The target is a thioesterase domain-containing protein from Planctomycetota.

Here is its sequence: MTLPTLRSPICKRIPRMPHAFFDLHHTVADDEIDAQQHVHNLRYLQWTLWAARDHSAAEGWDAAAALKDGLGWVVRGHDITYRAAALAGDELIIRTWIPSWNRYSCQRHYWVTRPADQTVLAKVQTRWVFVDLNRHRAIEIPPAAVSAIQVCETPPPAPWADSDDT

And here is our starting minibinder: SRERIREFKEAFERIFQRLTARGLEFSTRIEFEPSDEELTFTFVITVSEADLPKLRADGGDGVWILTLTLPRDEQARVAFSGLLN

Predicted complex (target, then binder):
Amino acid sequence: MTLPTLRSPICKRIPRMPHAFFDLHHTVADDEIDAQQHVHNLRYLQWTLWAARDHSAAEGWDAAAALKDGLGWVVRGHDITYRAAALAGDELIIRTWIPSWNRYSCQRHYWVTRPADQTVLAKVQTRWVFVDLNRHRAIEIPPAAVSAIQVCETPPPAPWADSDDT
Amino acid sequence: SRERIREFKEAFERIFQRLTARGLEFSTRIEFEPSDEELTFTFVITVSEADLPKLRADGGDGVWILTLTLPRDEQARVAFSGLLN
């Protein structure tokens, strides 16, 4: 190998460990708005569901394989606090994390944010339960699902306050 | 069943647009409650206490409860999932 391994330390902080949160980037499309140019209300939830799907998949959760075994995640409910409207063309970051795991469930957290004006548009929490879809009962979350996602016990910073410890 | 789901979405949309147009902070709690024969979806919309005075002239107590009950079958579950798409 020809690579030297010696590097002078840059006066920067050591790079952070990978984030315990996941970001979905979304541009508000024209078909997501009403005649008053405001985003339809349930689109916020749709974005959070996409973020949860993409986060789990990025960490190796094979939802299709689980479904073939008759297993999957089911939403029990949501809590949404709406603070500001999303507008057509807004560039959003939906930041999501899991603060903790219960044996059968978790409450996934989200911030729907617009970094251009440093606004948190909505804060969302979704109650997920892992179920045997054929028997209609909660079952223990597979260890592979729990170990794949690093827990984020406290809310992460906003995207524009992502001061990594570099 | 599709018509009732559409009317439910429109009712929630009207409340949402009213509150958003006034710049109010509000929250929604959504619960999915199955029973042996029915699926019940409950939306409780609550204006923040700080913003409630901005609403009182024509908004009541700042709380709305919307309930949709459908027969428990696979088609109702699929149709309600379509509300989110």

Every structure and binding change you will meet is a computer prediction, not a measurement.

## Step 1: E13A+L24R

We begin with E13A+L24R: predicted to be a worse binder than the starting design, which remains our template. In the binder's first helix, E13 hydrogen bonds to target N41; alanine cannot, and binder Q17 also loses its bond to target D34. Loop position 24 only grazes target Y82 either way. We cannot separate the two effects.

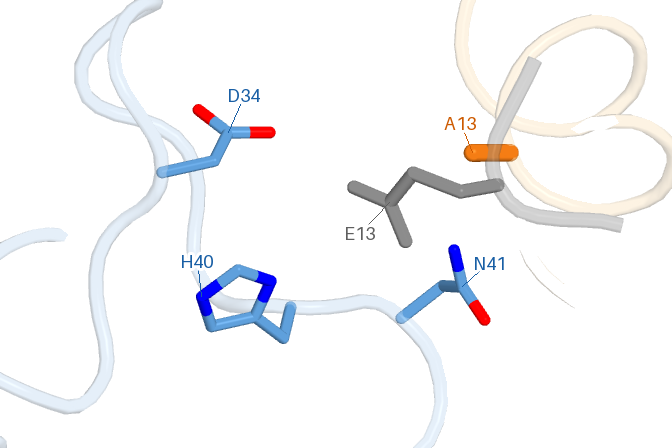
E13A, with the old side chain gray, the new one orange, and target D34, H40 and N41 blue. Only one of the repeated predictions is pictured each time, with dashes for its possible hydrogen bonds; the text follows the consensus of the predictions, so the two can differ.

## Step 2: E13D

For E13D, predicted binding moves in neither direction. The shorter acid keeps the hydrogen bond to target N41 and escapes the nearby negative charge of target D34, so that repulsion seems to cost little.

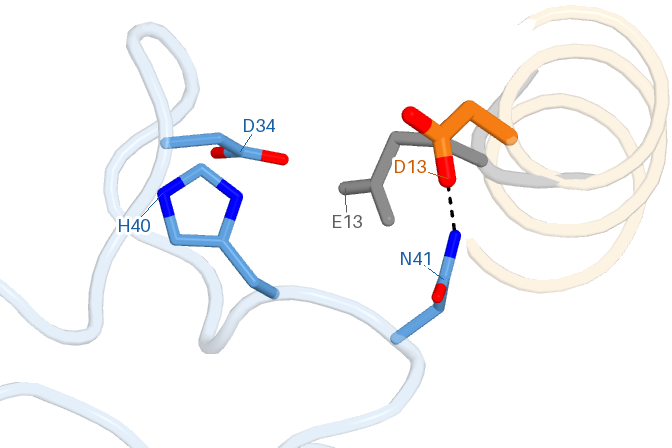
E13D beside target D34, H40 and N41.

## Step 3: F12Y+E25D

When we apply F12Y+E25D, binding is expected to stay about the same. Tyrosine in the first helix still rests against target N41 and L42, and adds a hydrogen bond to target Y82. In the binder's loop, D25 keeps the salt bridge to target R83 but gives up packing against it and T81.

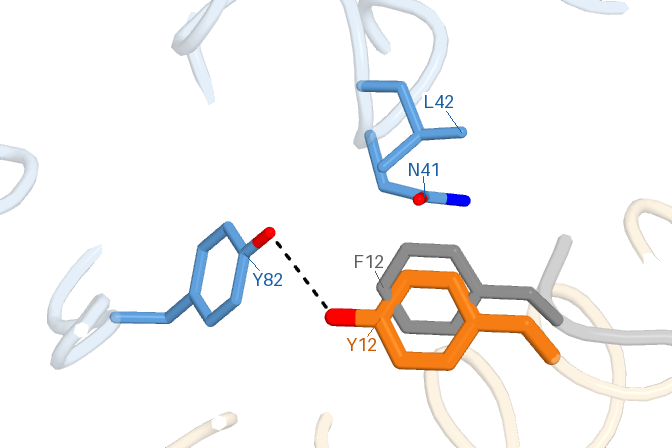
F12Y with target N41, L42 and Y82.

## Step 4: E25D+F26M

E25D+F26M is predicted to make a weaker binder than the template. Methionine, in the binder's first strand, keeps the backbone hydrogen bond to target Y82 but loses the ring's packing there. This time D25 has no lasting contact, even with target R83. Either loss could matter.

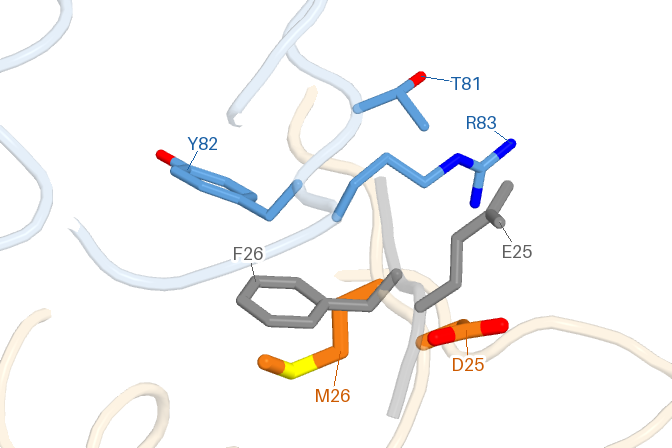
F26M and E25D with target T81, Y82 and R83.

## Step 5: T28W

After T28W, the binder is expected to hold far more loosely. This strand position keeps its backbone bond to target I80, and tryptophan adds packing against target L42, L45 and I80. But the binder shifts, and its F12 and E13 let go of target N41. The large ring seems too bulky for the original fit.

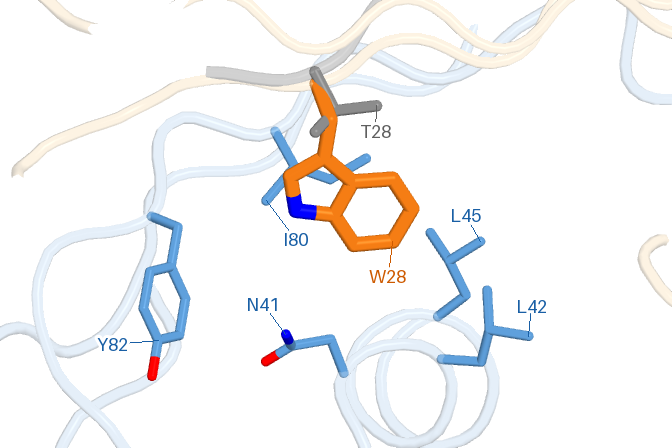
T28W among target N41, L42, L45, I80 and Y82.

## Step 6: F26T

Now F26T: predicted to be a neutral replacement. Like methionine, threonine preserves the backbone bond to target Y82 without the packing. The binder's ring therefore looks dispensable, and its loss alone is unlikely to explain step 4.

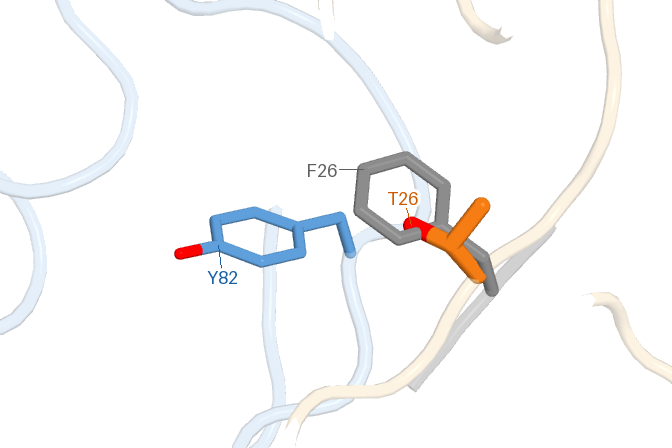
F26T beside target Y82.

## Step 7: E31Y

With E31Y, predicted binding heads sharply downward. E31, on the binder's first strand, forms a salt bridge with target R127. Uncharged tyrosine merely brushes target R76 and R127, which suggests that the charge pair matters a great deal.

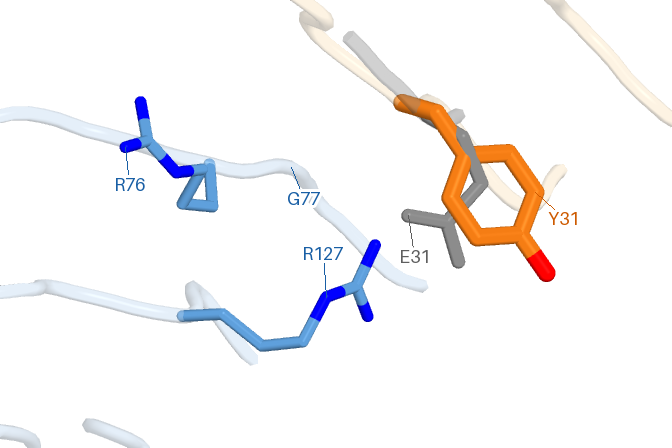
E31Y with target R76, G77 and R127.

## Step 8: K9R+R29L

Apply K9R+R29L, and binding is expected to weaken greatly. Helix position 9 makes no consistent contact before or after. On the strand, however, leucine gives up R29's packing and salt bridge with target D79, and binder I30 loses its backbone bond to target R127. R29L is the likelier cause, though we never see it alone.

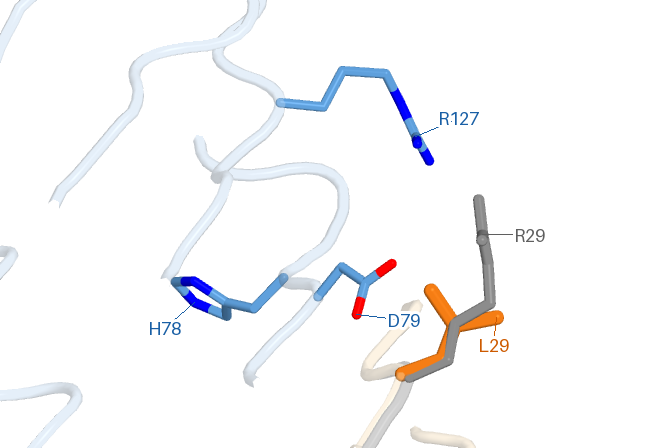
R29L with target H78, D79 and R127.

## Step 9: E25F+I30L

E25F+I30L is predicted to leave the binder less potent than the template. On the strand, leucine reproduces isoleucine's contacts with target H78 and R127. Phenylalanine loses E25's packing and its salt bridge to target R83, so the contacts point toward the loop replacement.

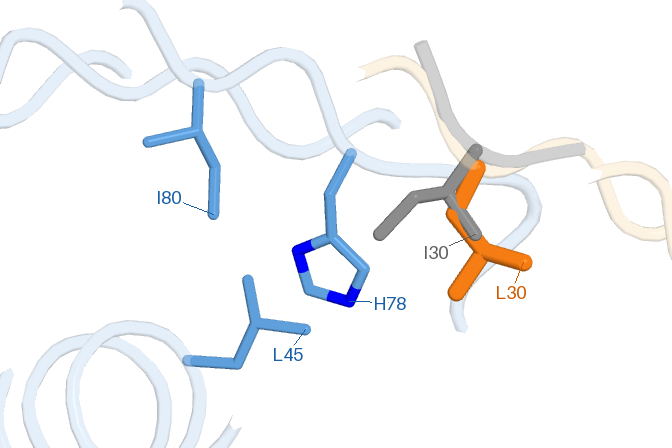
I30L with target L45, H78 and I80.

## Step 10: L24K+L83Y

After L24K+L83Y, the modelled grip is looser. Both are loop positions at the fringe: 24 still skims target Y82, while 83 loses a faint touch on target L42. Binder S27 even gains a hydrogen bond to target T81. These contacts do not explain the decline.

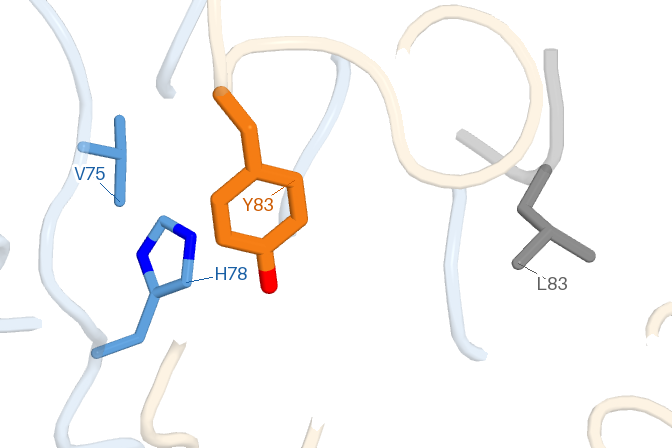
L83Y with target V75 and H78, the old binder laid onto the new pose.

## Step 11: T28M

Next, T28M: predicted to be neither better nor worse. Methionine keeps the backbone bond to target I80 and leans on target Y82. As with tryptophan, the binder shifts and its E13 loses the bond to target N41, so those changes alone seem insufficient to explain step 5.

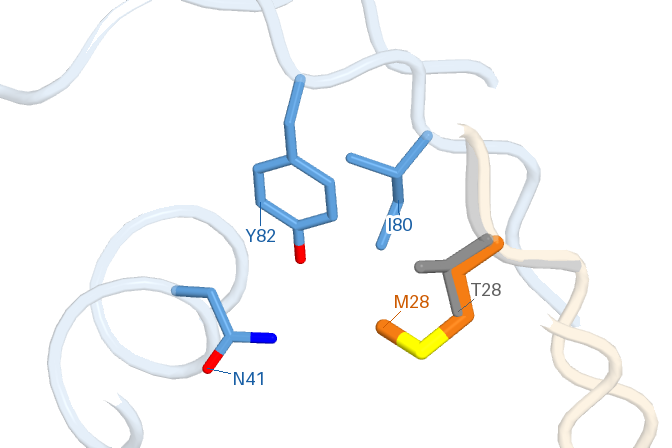
T28M with target N41, I80 and Y82.

## Step 12: E31D

For E31D, expected binding stays level. Aspartate still makes the salt bridge to target R127, and binder P34 now settles against target R76. Compare that with tyrosine: charge appears to matter here more than the acid's length.

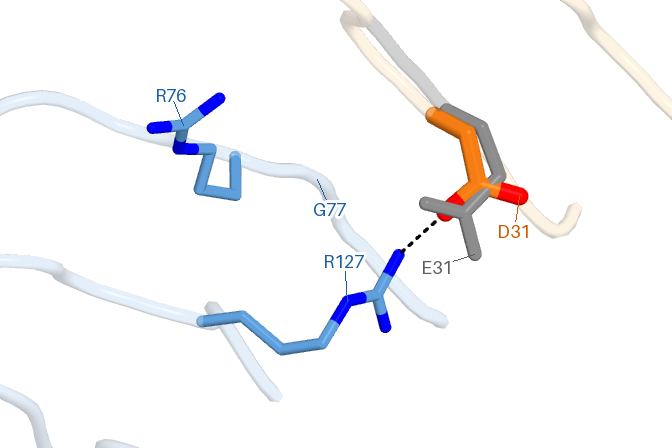
E31D with target R76, G77 and R127.

## Step 13: E13K

When E13K goes in, computed binding is essentially unchanged. You might expect lysine to pair with target D34, but no salt bridge forms, and the hydrogen bond to target N41 fades to a glancing contact.

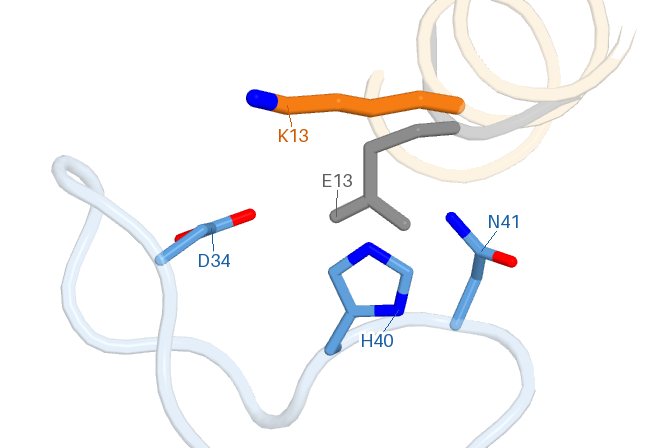
E13K beside target D34, H40 and N41.

## Step 14: E13R

E13R is expected to leave the binder about as potent as the template, which is still our starting design. Arginine only grazes target Q36 and N41. Again, glutamate's hydrogen bond to that asparagine appears expendable.

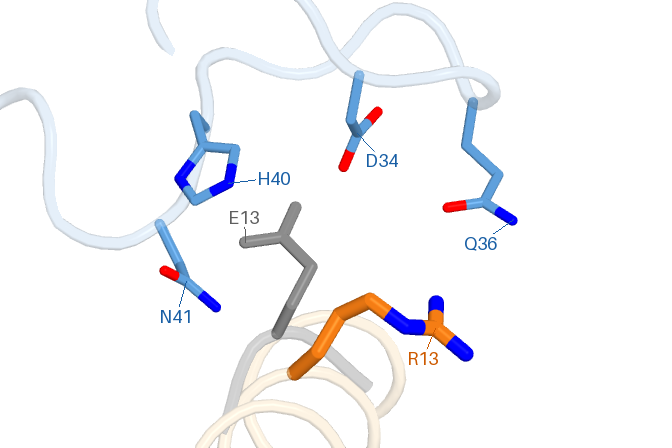
E13R with target D34, Q36, H40 and N41.

## Step 15: T28V+F80R

After T28V+F80R, the design is predicted to bind more tightly, and it becomes the template. Valine swaps threonine's hydroxyl for a methyl, keeping the backbone bond to target I80 while adding packing against target Y82. Binder S27 gains a bond to target T81, though binder F12 leaves target L42.

Binder position 80, in the third helix, has no stable target contact either way. A compact, strand-favoring hydrophobic residue at 28 is a plausible explanation, but the credit belongs to the pair.

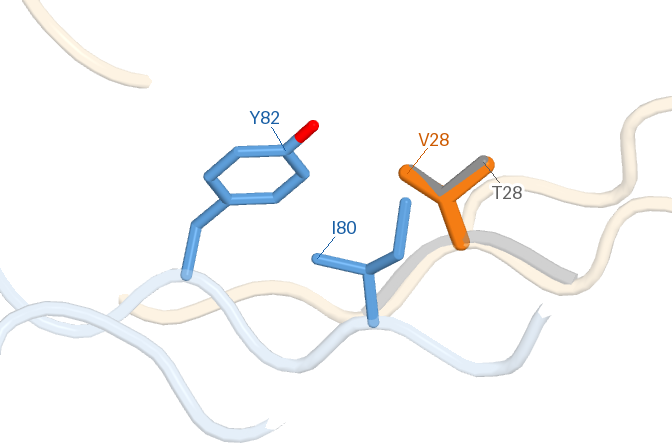
T28V with target I80 and Y82.

## Step 16: E13Y+E25W

Now E13Y+E25W: predicted to be a worse binder, so the template stands. Tyrosine lies against target H40 and N41, moving its hydrogen bond to the histidine, while binder Q17 loses its bond to target D34. Tryptophan retains packing with target R83 but not T81. The losses may outweigh the added packing, though neither replacement is tested alone.

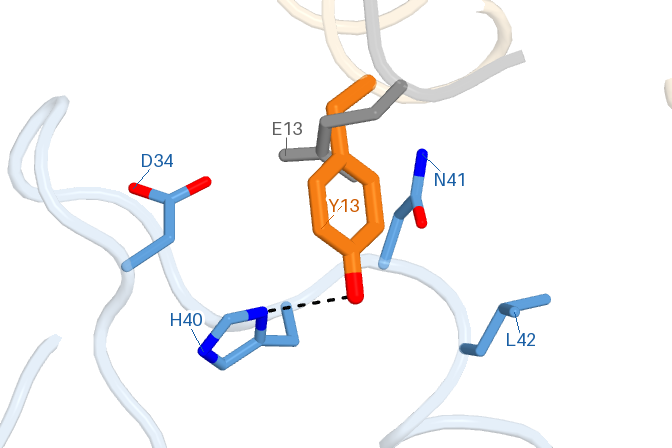
E13Y with target D34, H40, N41 and L42.

## Step 17: F16A

With F16A, predicted binding moves upward, and we carry the replacement forward. Phenylalanine in the first helix touches target N41 and Y82; alanine keeps only N41. Yet binder F12 regains target L42, and binder E13 trades its earlier hydrogen bond for packing against target H40 and N41, away from D34. Removing the ring may let the helix seat more comfortably.

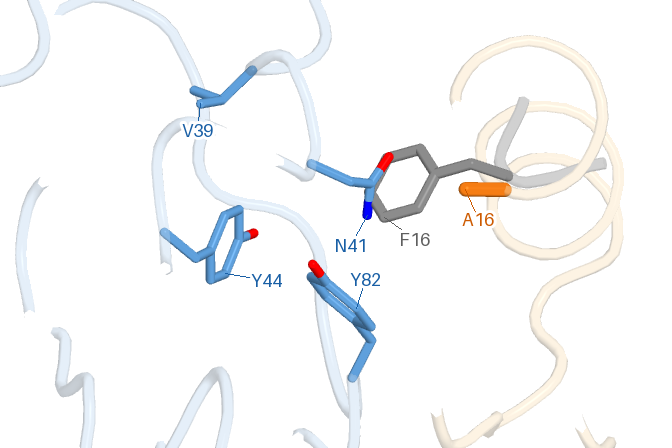
F16A with target V39, N41, Y44 and Y82.

## What this target wants

Our best design carries F16A+T28V+F80R. Its interface is modelled with confidence, and it is predicted to bind far better than the start.

Here is its sequence: SRERIREFKEAFERIAQRLTARGLEFSVRIEFEPSDEELTFTFVITVSEADLPKLRADGGDGVWILTLTLPRDEQARVARSGLLN

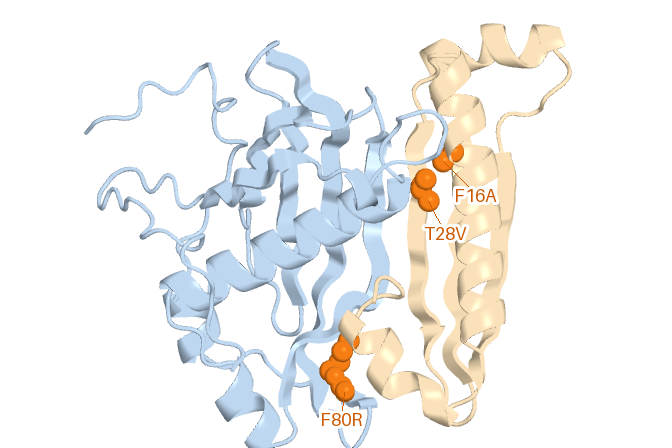
The whole final complex, target pale blue and binder pale orange, with side chains that differ from the start as orange spheres.

So what should you take away? The predictions favor a binder strand whose positions 26, 28, 30 and 32 pair, backbone to backbone, with target Y82, I80, H78 and R76. Along it, they favor complementary charges: an acid of either length at 31 for target R127 and, less certainly, arginine at 29 for target D79. Valine appears to suit binder position 28, with the caveat that it arrives alongside F80R, while 26 can do without a ring.

On the binder's helix, they favor alanine over phenylalanine at 16, with F12 against target N41 and L42, and Q17 hydrogen bonding to target D34, H38 and N41. Position 13 tolerates either charge. In the binder's loops, the best model keeps E25 paired with target R83, and hydrophobic L84 against the target helix around L45.

They argue most clearly against tryptophan at binder position 28 and against giving up the strand's salt bridges. Aromatic residues at 25 and positive charges at 24 also look unfavorable, although we see those only in paired replacements.